# A minibinder against a MarR family regulator

The target was a MarR family DNA-binding transcriptional regulator from Streptomycetaceae.

Target sequence: MAVDEPMAEVTESDPLDRLGFLLARNGAIANSRVHHAFETCGLAARQGTTLMLLGKSGFMSQQALAAALSVDPSVMVAILNDLESARLVERRRDPSDRRRHIVAITEAGRRQLAKAQEAVAEVEQGLFADLTPDEVAALRGLLARVRTSPSDEVCAE

Starting minibinder, 78 residues: SEIYKRILKEIKKMEKNGLQDKDFLKYFITVSASSVEEKDKKRLSKLINAFDNGEITPKQVYQELKELFEELIKKEEQ

The predicted pose of the binder on its target:
């Protein structure tokens, strides 16, 4: 449930105060700063995201990574080439289908991911510097309750 | 008006933060268009179309937006 119209003081003369705009703008700024933090660690945005996904599971198929990043297979190959050249990931052939690859994070990759996660944590501290810890916790609870899924039958993609 | 000054301030803030997300910039232009007169809406509409078609970059979007709202502010102050 969005609470922007019945609960907030939204006026037609100031569309920049609508909660939907504030949410979208702050999300875009946060994302931009996270990508910059990855760059200070020597990681392009998609490289950083790839490492974060791999750090969670340890390995993923190349197809699963491309889907998670919403990129074409050729783009995923380019990302993985760069990461492998930096020794942050390894590609292995799938034992059940040698034409497929499984991508695994290396120990060097895990160390680089830890640095990137620390940099991202600093971004979040800056973003919320004017909020108390209780206010941050409340914000997290409210954002977790915002409806972001369409109705049951909709999710084809 | 005060709304034009607020929009211009937001444009500059987003530019300084390096925000280049295509979907958000299109949304921002649409929201900003609700605050301008019909003749100026046409200019924003053309900007959206050019950006959507890949004819201009986010940097060019910011430049066009700043120029438009600076002009609108000057016209109101006269």
């Amino acid at each position: 449930m969005a609470v922007d119209e019945p609960m907030a003081e939204v006026t037609e003369s100031d569309p920049l105060d609508r909660l939907g705009f504030l949410l979208a703008r702050n999300g875009a700024i946060a994302n931009s700063r996270v990508h910059h933090a990855f760059e200070t660690c020597g990681l392009a945005a998609r490289q950083g995201t790839t490492l974060m996904l791999l750090g969670k599971s340890g390995f993923m198929s190349q197809q699963a990574l491309a889907a998670a990043l919403s990129v074409d297979p050729s783009v995923m190959v380019a990302i993985l080439n760069d990461l492998e050249s930096a020794r942050l990931v390894e590609r292995r052939r799938d034992p059940s289908d040698r034409r497929r690859h499984i991508v695994a994070i290396t120990e060097a990759g895990r160390r680089q991911l830890a640095k990137a996660q620390e940099a991202v944590a600093e971004v979040e501290q800056g973003l919320f510097a004017d909020l108390t810890p209780d206010e941050v916790a409340a914000l997290r609870g409210l954002l977790a309750r915002v409806r972001t899924s369409p109705s049951d039958e909709v999710c084809a993609e | 008006s005060e709304i034009y000054k607020r929009i211009l301030k937001e444009i500059k803030k987003m530019e300084k933060n390096g925000l280049q997300d295509k979907d958000f910039l299109k949304y921002f232009i649409t929201v900003s268009a609700s605050s301008v007169e019909e003749k100026d809406k046409k200019r924003l509409s053309k900007l959206i179309n050019a950006f959507d078609n890949g004819e201009i970059t986010p940097k060019q979007v910011y430049q066009e937006l700043k120029e438009l709202f600076e002009e609108l502010i000057k016209k109101e102050e006269q």

All structures and outcomes here were computed, so each verdict reflects a predicted interface and not a laboratory measurement.

## The aromatic face of helix 2 and its neighbours

The first mutant combined G18L, F24Y, Y27I and E37S, and its modelled interface deteriorated sharply against the starting design, which served as the reference. On binder helix 2, F24 had nestled among target F21, A24, R25 and A28, while Y27 had lain against target F21 and A24. In the binder's loops, G18 had only grazed target S32, and E37 had no lasting contact. The mutant could not be placed reliably on the target. The aromatic swaps were plausible culprits, but neither was isolated.

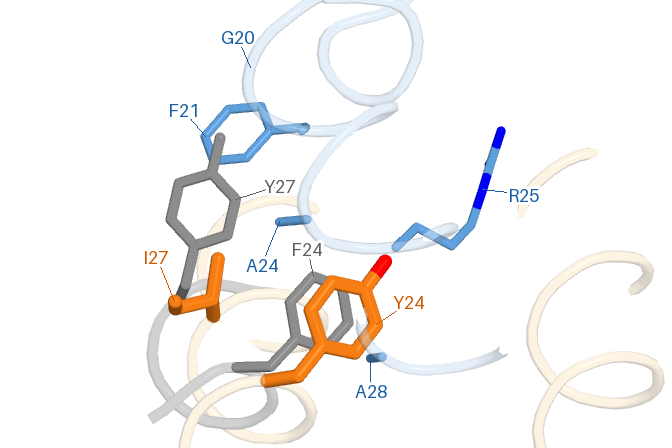
Binder swaps F24Y and Y27I beside target G20, F21, A24, R25 and A28, with old side chains in gray, new ones in orange and target residues in blue. In every panel, a dashed line is a polar contact in that particular model; the text goes by what most predictions agree on, which may be fewer bonds.

With F24Q alone, the modelled interface also deteriorated greatly. The binder's phenyl ring had covered target F21, A24, R25 and A28, and with glutamine no dependable complex was predicted. An aromatic ring, alanine methyl groups and an arginine stem make a largely nonpolar surface, which probably offered a polar amide little in return for shedding its water.

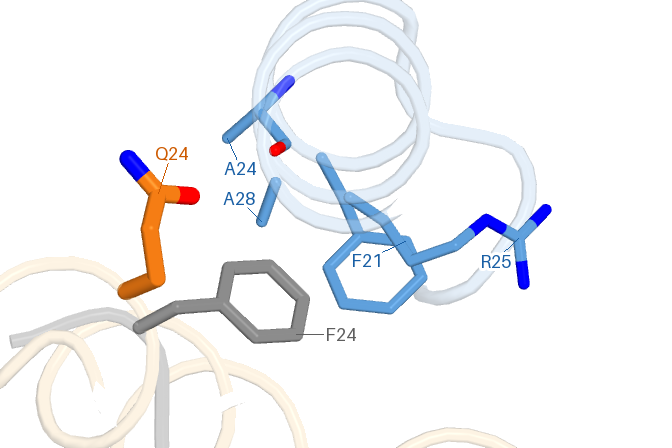
Binder swap F24Q with target F21, A24, R25 and A28.

R6Y, E10Y, F24R and F28V together brought a severe deterioration of the modelled interface. On binder helix 1, R6 had formed salt bridges with target D14 and D17, and E10 had paired with target R25 while touching F21. Binder F24 and F28 had both met target F21. The swaps removed complementary charges and put a positive one on a nonpolar patch. Any of this might explain why the mutant found no clear placement.

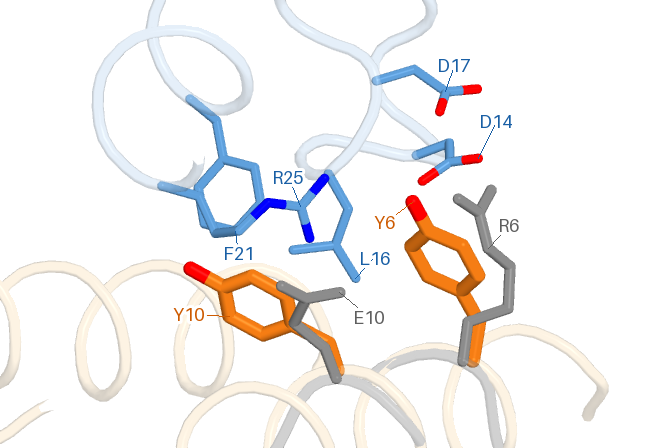
Binder swaps R6Y and E10Y, overlaid on the reference pose, with target D14, L16, D17, F21 and R25.

The next mutant paired L19P with Y27F, and the modelled interface deteriorated steeply. Binder L19, in the loop after helix 1, had rested on target A28, and binder Y27 on target F21 and A24. The new contacts were too uncertain to read. Proline restricts the backbone and phenylalanine lacks the tyrosine hydroxyl, but this pairing could not separate their effects.

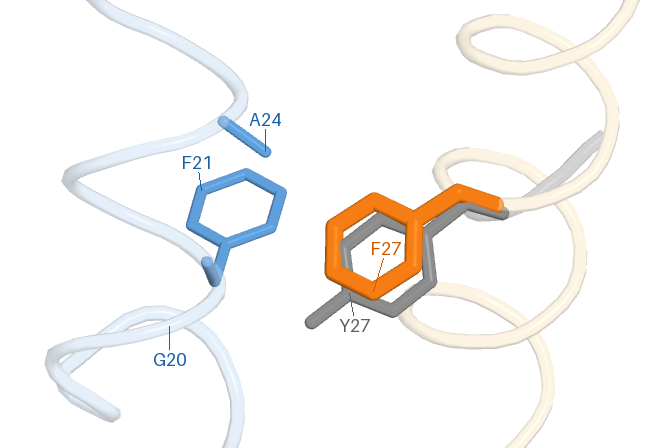
Binder swap Y27F, overlaid on the reference pose, with target G20, F21 and A24.

L19I and Y27M, at the same positions, left the modelled interface essentially unchanged. Binder I19 kept the contact with target A28 and reached I29 as well, whereas binder M27 stayed on target F21 but lost A24. These hydrophobic replacements were tolerated together, perhaps because a small gain offset a small loss. The starting design remained the reference.

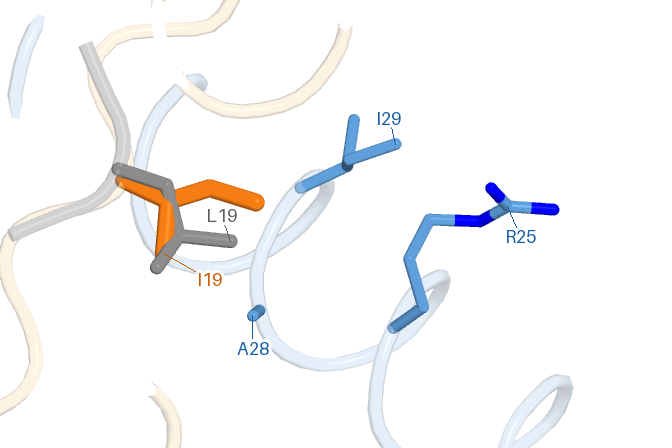
Binder swap L19I with target R25, A28 and I29.

## The charged edge and the adjoining core

The single swap S34E improved the modelled interface. Serine at this position on binder helix 2 had only brushed target P15, but the longer, negatively charged glutamate formed a salt bridge with R18 in a target loop. Elsewhere, binder G18 gained a backbone hydrogen bond to target S32, and binder N17 came away from target I29. The new charge pair was the likeliest source of the gain, and this mutant became the reference.

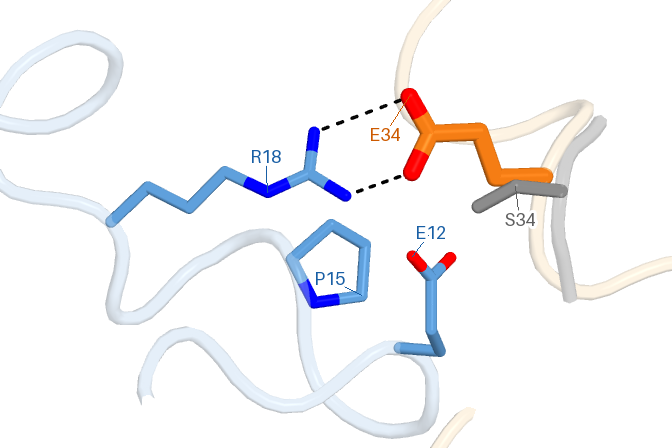
Binder swap S34E with target E12, P15 and R18.

I3S made no appreciable difference to the modelled interface and was not kept. Binder I3, near the start of helix 1, had leaned on target D14, whereas serine made no persistent contact. A hydrocarbon side chain is a poor partner for an aspartate, so there may have been little to lose.

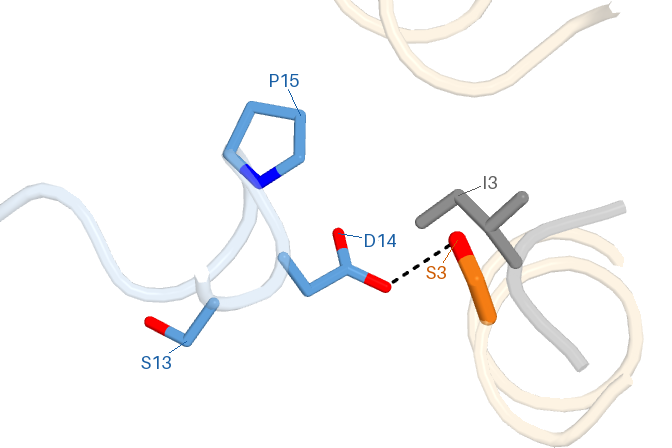
Binder swap I3S with target S13, D14 and P15.

When I3Y, E10R, L19N and Y27I were combined, the modelled interface deteriorated heavily. In the reference, binder I3 had touched target D14, binder E10 had paired with target R25, and binder L19 and Y27 had between them covered target F21, A24, A28 and I29. No trustworthy arrangement emerged for the mutant. Arginine would be expected to repel target R25, and asparagine to suit A28 and I29 poorly, although no single swap could be blamed.

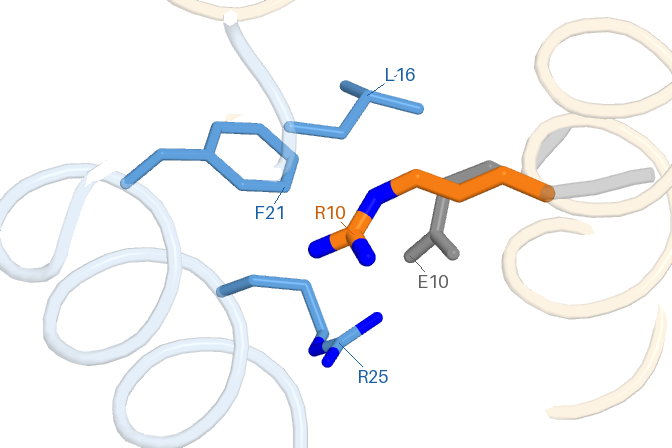
Binder swap E10R, overlaid on the reference pose, with target L16, F21 and R25.

A mutant carrying L19P, F24Y, E34D and L68M likewise showed a large deterioration of the modelled interface. Its position on the target was unresolved. The swaps altered the loop against target A28 and I29, added a hydroxyl to the ring over target F21 and A24, and shortened the acid that had reached target R18. Binder L68, on helix 4, had made no stable contact, so suspicion fell mainly on the other swaps.

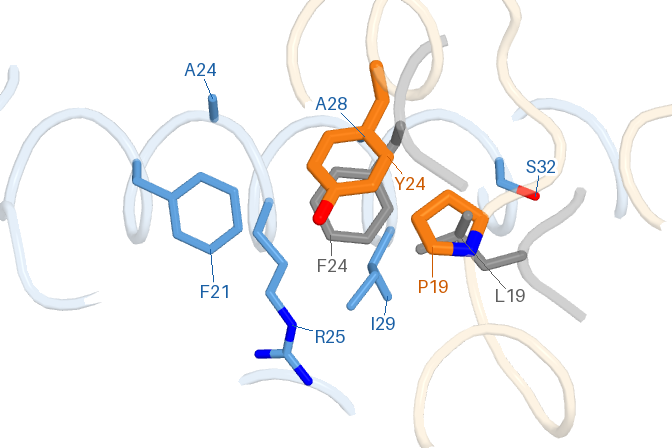
Binder swaps F24Y and L19P with target F21, A24, R25, A28, I29 and S32.

With E34V, the modelled interface deteriorated. Valine could not replace the salt bridge to target R18 and found no regular partner of its own. Binder E10 regained contact with target F21, and binder N17 with target I29, without making up the loss. This supported the inference that position 34 contributed through its charge and reach.

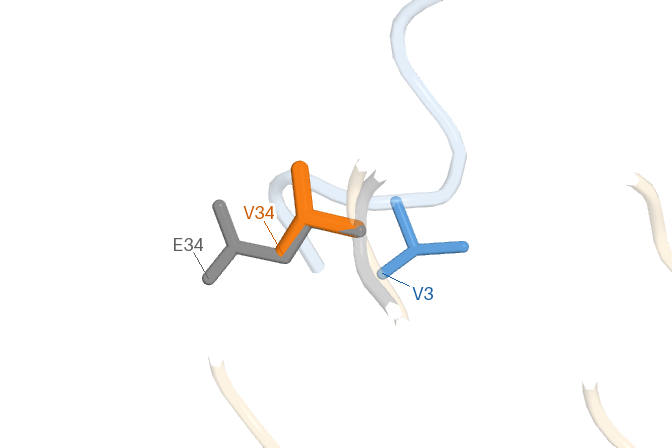
Binder swap E34V, with the earlier binder overlaid on the new pose and target V3 drawn.

Combining Y27F with the reversion E34S made the modelled interface deteriorate drastically. The glutamate that had bridged to target R18 was gone, as was the hydroxyl of the ring on target F21 and A24, and no reliable complex was predicted. This mutant amounted to the starting design plus Y27F. Because that design had docked with S34, the missing hydroxyl seemed to matter in this background, though the contacts did not show why.

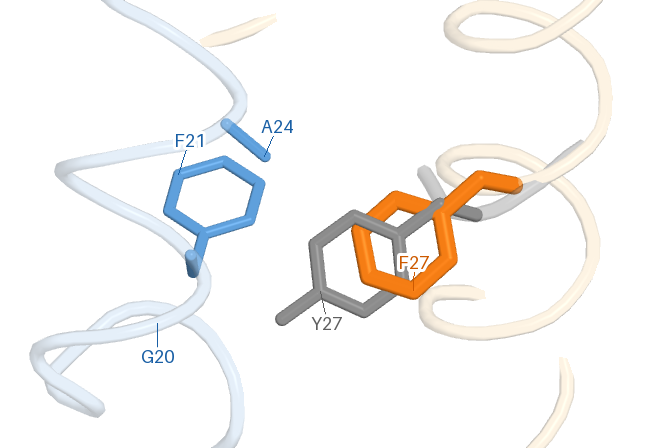
Binder swap Y27F with target G20, F21 and A24.

## Helix 1 and the ring at position 27

After I7A, the modelled interface held about level. Both isoleucine and alanine at this site on binder helix 1 only skimmed target L16. Binder N17, F28 and E34 picked up contacts with target I29, L16 and P15, respectively, while binder G18 lost its hydrogen bond to target S32. Bulk at position 7 appeared dispensable, and the reference stayed as it was.

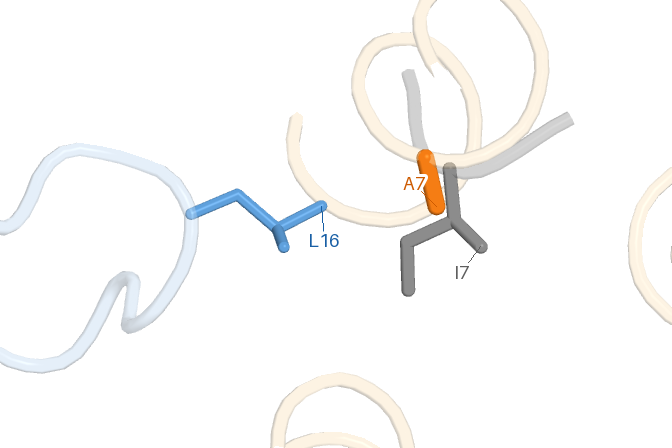
Binder swap I7A with target L16.

Y4K, K13F, N17E and Y27F came together in the next mutant, whose modelled interface improved. Binder K13 had held a positive charge close to target R25, whereas F13 lay against R25 and I29. Binder N17 had hydrogen-bonded to target S32 and R33, whereas E17 formed a salt bridge with R33 and touched I29. Binder F27 kept the contacts with target F21 and A24, position 4 had no consistent partner before or after, and binder G18 lost its bond to target S32.

Relief of repulsion, added nonpolar contact and the new charge pair could each have contributed. All four swaps were carried into the new reference.

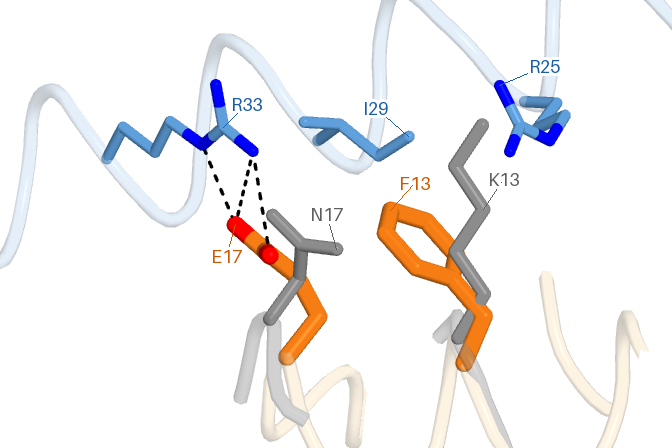
Binder swaps N17E and K13F with target R25, I29 and R33.

The reversion F27Y left the modelled interface much the same. Either ring sat against target F21 and A24, although binder I3 lost touch with target D14 in the tyrosine mutant. The hydroxyl appeared unimportant in this background, which suggested that the preceding gain had come from the helix 1 swaps. The reference retained F27.

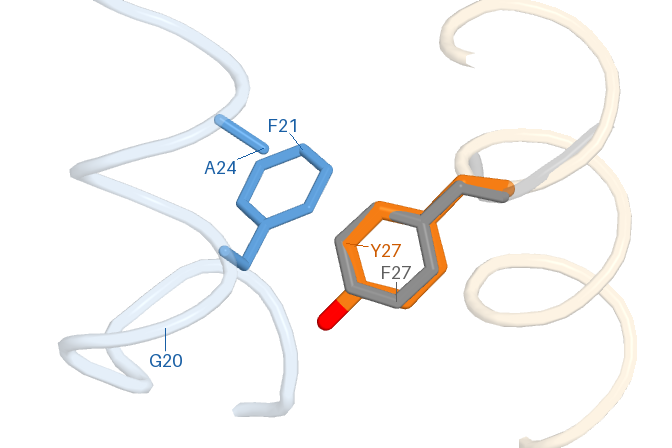
Binder swap F27Y with target G20, F21 and A24.

## The central patch and the turn between the helices

E10Q together with F24I caused a major deterioration of the modelled interface. Binder E10 had lain along target R25 and paired with its charge, next to where binder F24 covered target F21, A24, R25 and A28. The mutant had no well-defined docking position. Neutralizing the acid and replacing the flat ring with a branched chain may have undermined adjoining parts of the same surface, in unknown proportions.

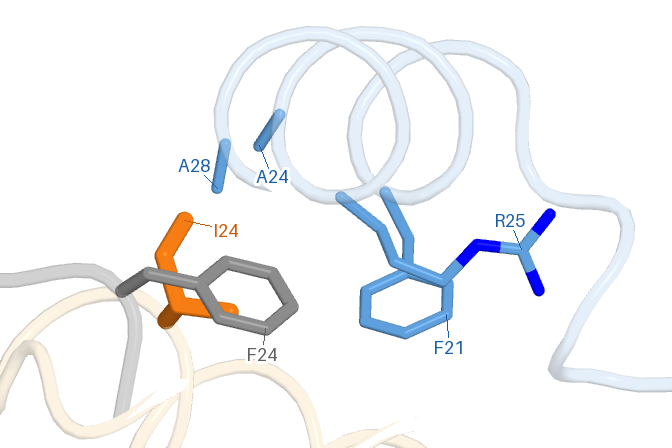
Binder swap F24I with target F21, A24, R25 and A28.

With M14L and L19V, the modelled interface improved. On binder helix 1, M14 had made no sustained contact, but L14 reached target I29. In the loop, the smaller V19 preserved the contacts with target A28 and I29, and binder E17 and G18 both gained backbone hydrogen bonds to target S32. The pair may have let the turn settle more closely against the target helix. Both swaps entered the reference.

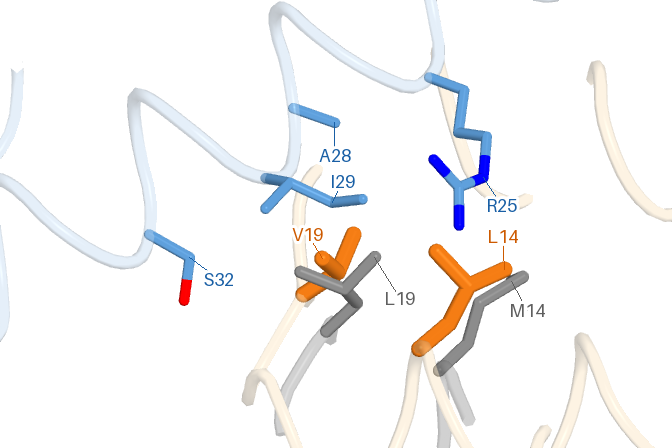
Binder swaps L19V and M14L with target R25, A28, I29 and S32.

F24V on its own led the modelled interface to deteriorate. Valine still met target A24 and A28 but fell short of F21 and R25. Binder F27 and F28 gained contacts with target G20 and L16, respectively, and binder G18 lost its bond to target S32. Nonpolar character alone was apparently insufficient at position 24, where the phenyl ring had spanned the whole patch.

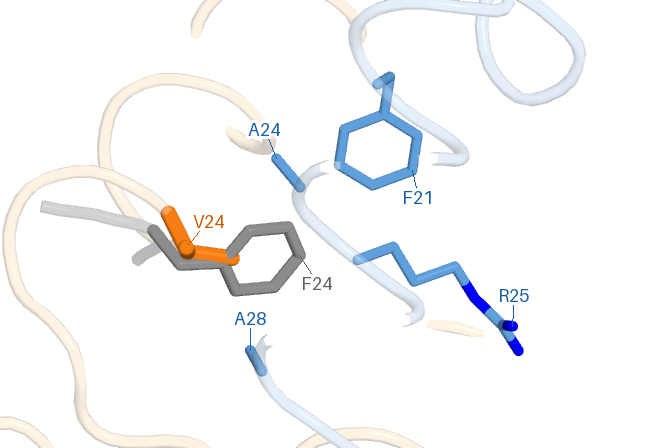
Binder swap F24V with target F21, A24, R25 and A28.

Under the charge reversal E17K, the modelled interface deteriorated severely. At the end of binder helix 1, glutamate had touched target I29, made a backbone hydrogen bond to S32 and formed a salt bridge with R33. With lysine, the binder could no longer be positioned with confidence, most likely because attraction to target R33 had turned into repulsion.

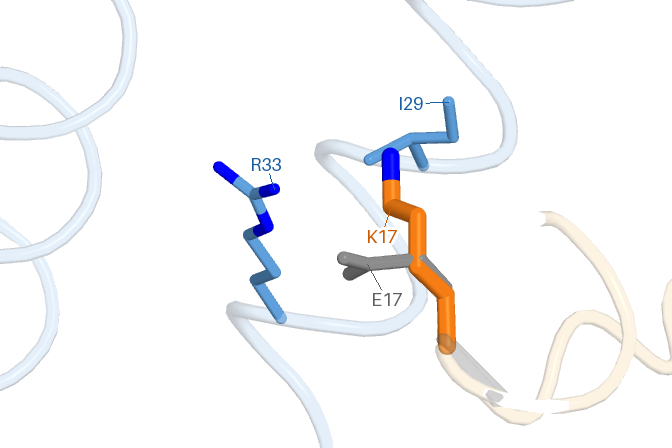
Binder swap E17K, overlaid on the reference pose, with target I29 and R33.

E17N, V19P, S32V and K46S gave a mutant whose modelled interface deteriorated. Binder N17 retained none of glutamate's contacts with target I29, S32 and R33. Binder P19 held target A28 but lost I29, and binder G18 lost its bond to target S32. Binder positions 32 and 46, on helices 2 and 3, had no firm contacts before or after. New contacts from binder I7 to target L16 and binder V31 to target F21 did not offset what looked like a loosened turn.

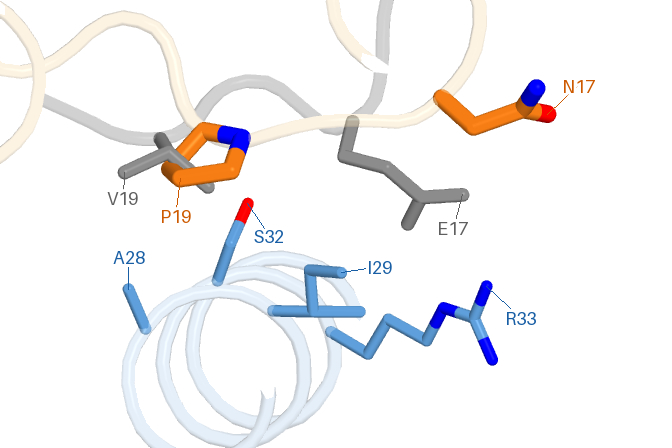
Binder swaps V19P and E17N with target A28, I29, S32 and R33.

## The interface as a whole

The best design was the reference established by M14L and L19V, which also carried Y4K, K13F, N17E, Y27F and S34E. Its modelled interface was confidently predicted and had improved greatly over that of the starting design.

Final sequence: SEIKKRILKEIKFLEKEGVQDKDFLKFFITVSAESVEEKDKKRLSKLINAFDNGEITPKQVYQELKELFEELIKKEEQ

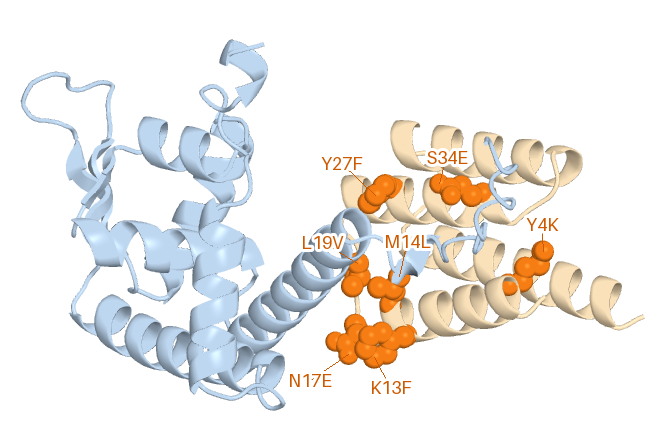
The final complex, with the target in pale blue, the binder in pale orange and side chains that differ from the start as orange spheres.

The predictions favored a nonpolar core laid along target F21, A24, A28 and I29. At its centre was binder F24, and every mutant that replaced this phenylalanine fared worse. Binder F13, L14 and V19 gathered around target I29, while binder F28 and V31 covered target F21 and P15. Binder position 27 accepted tyrosine, methionine alongside I19, or phenylalanine once helix 1 had changed. Positions 3 and 7 each tolerated a small side chain.

Around that core, the predictions favored glutamates facing the target's arginines: binder E34 with target R18, binder E17 with target R33, and binder E10 with target R25. Binder R6 complemented target D14 and D17, although neither it nor E10 was tested alone. The changes to avoid, by these predictions, were a smaller or polar residue at binder position 24, a positive charge at 17 and loss of the glutamate at 34. Proline at 19 and isoleucine at 27 were also suspect, having appeared only in combinations whose modelled interface deteriorated.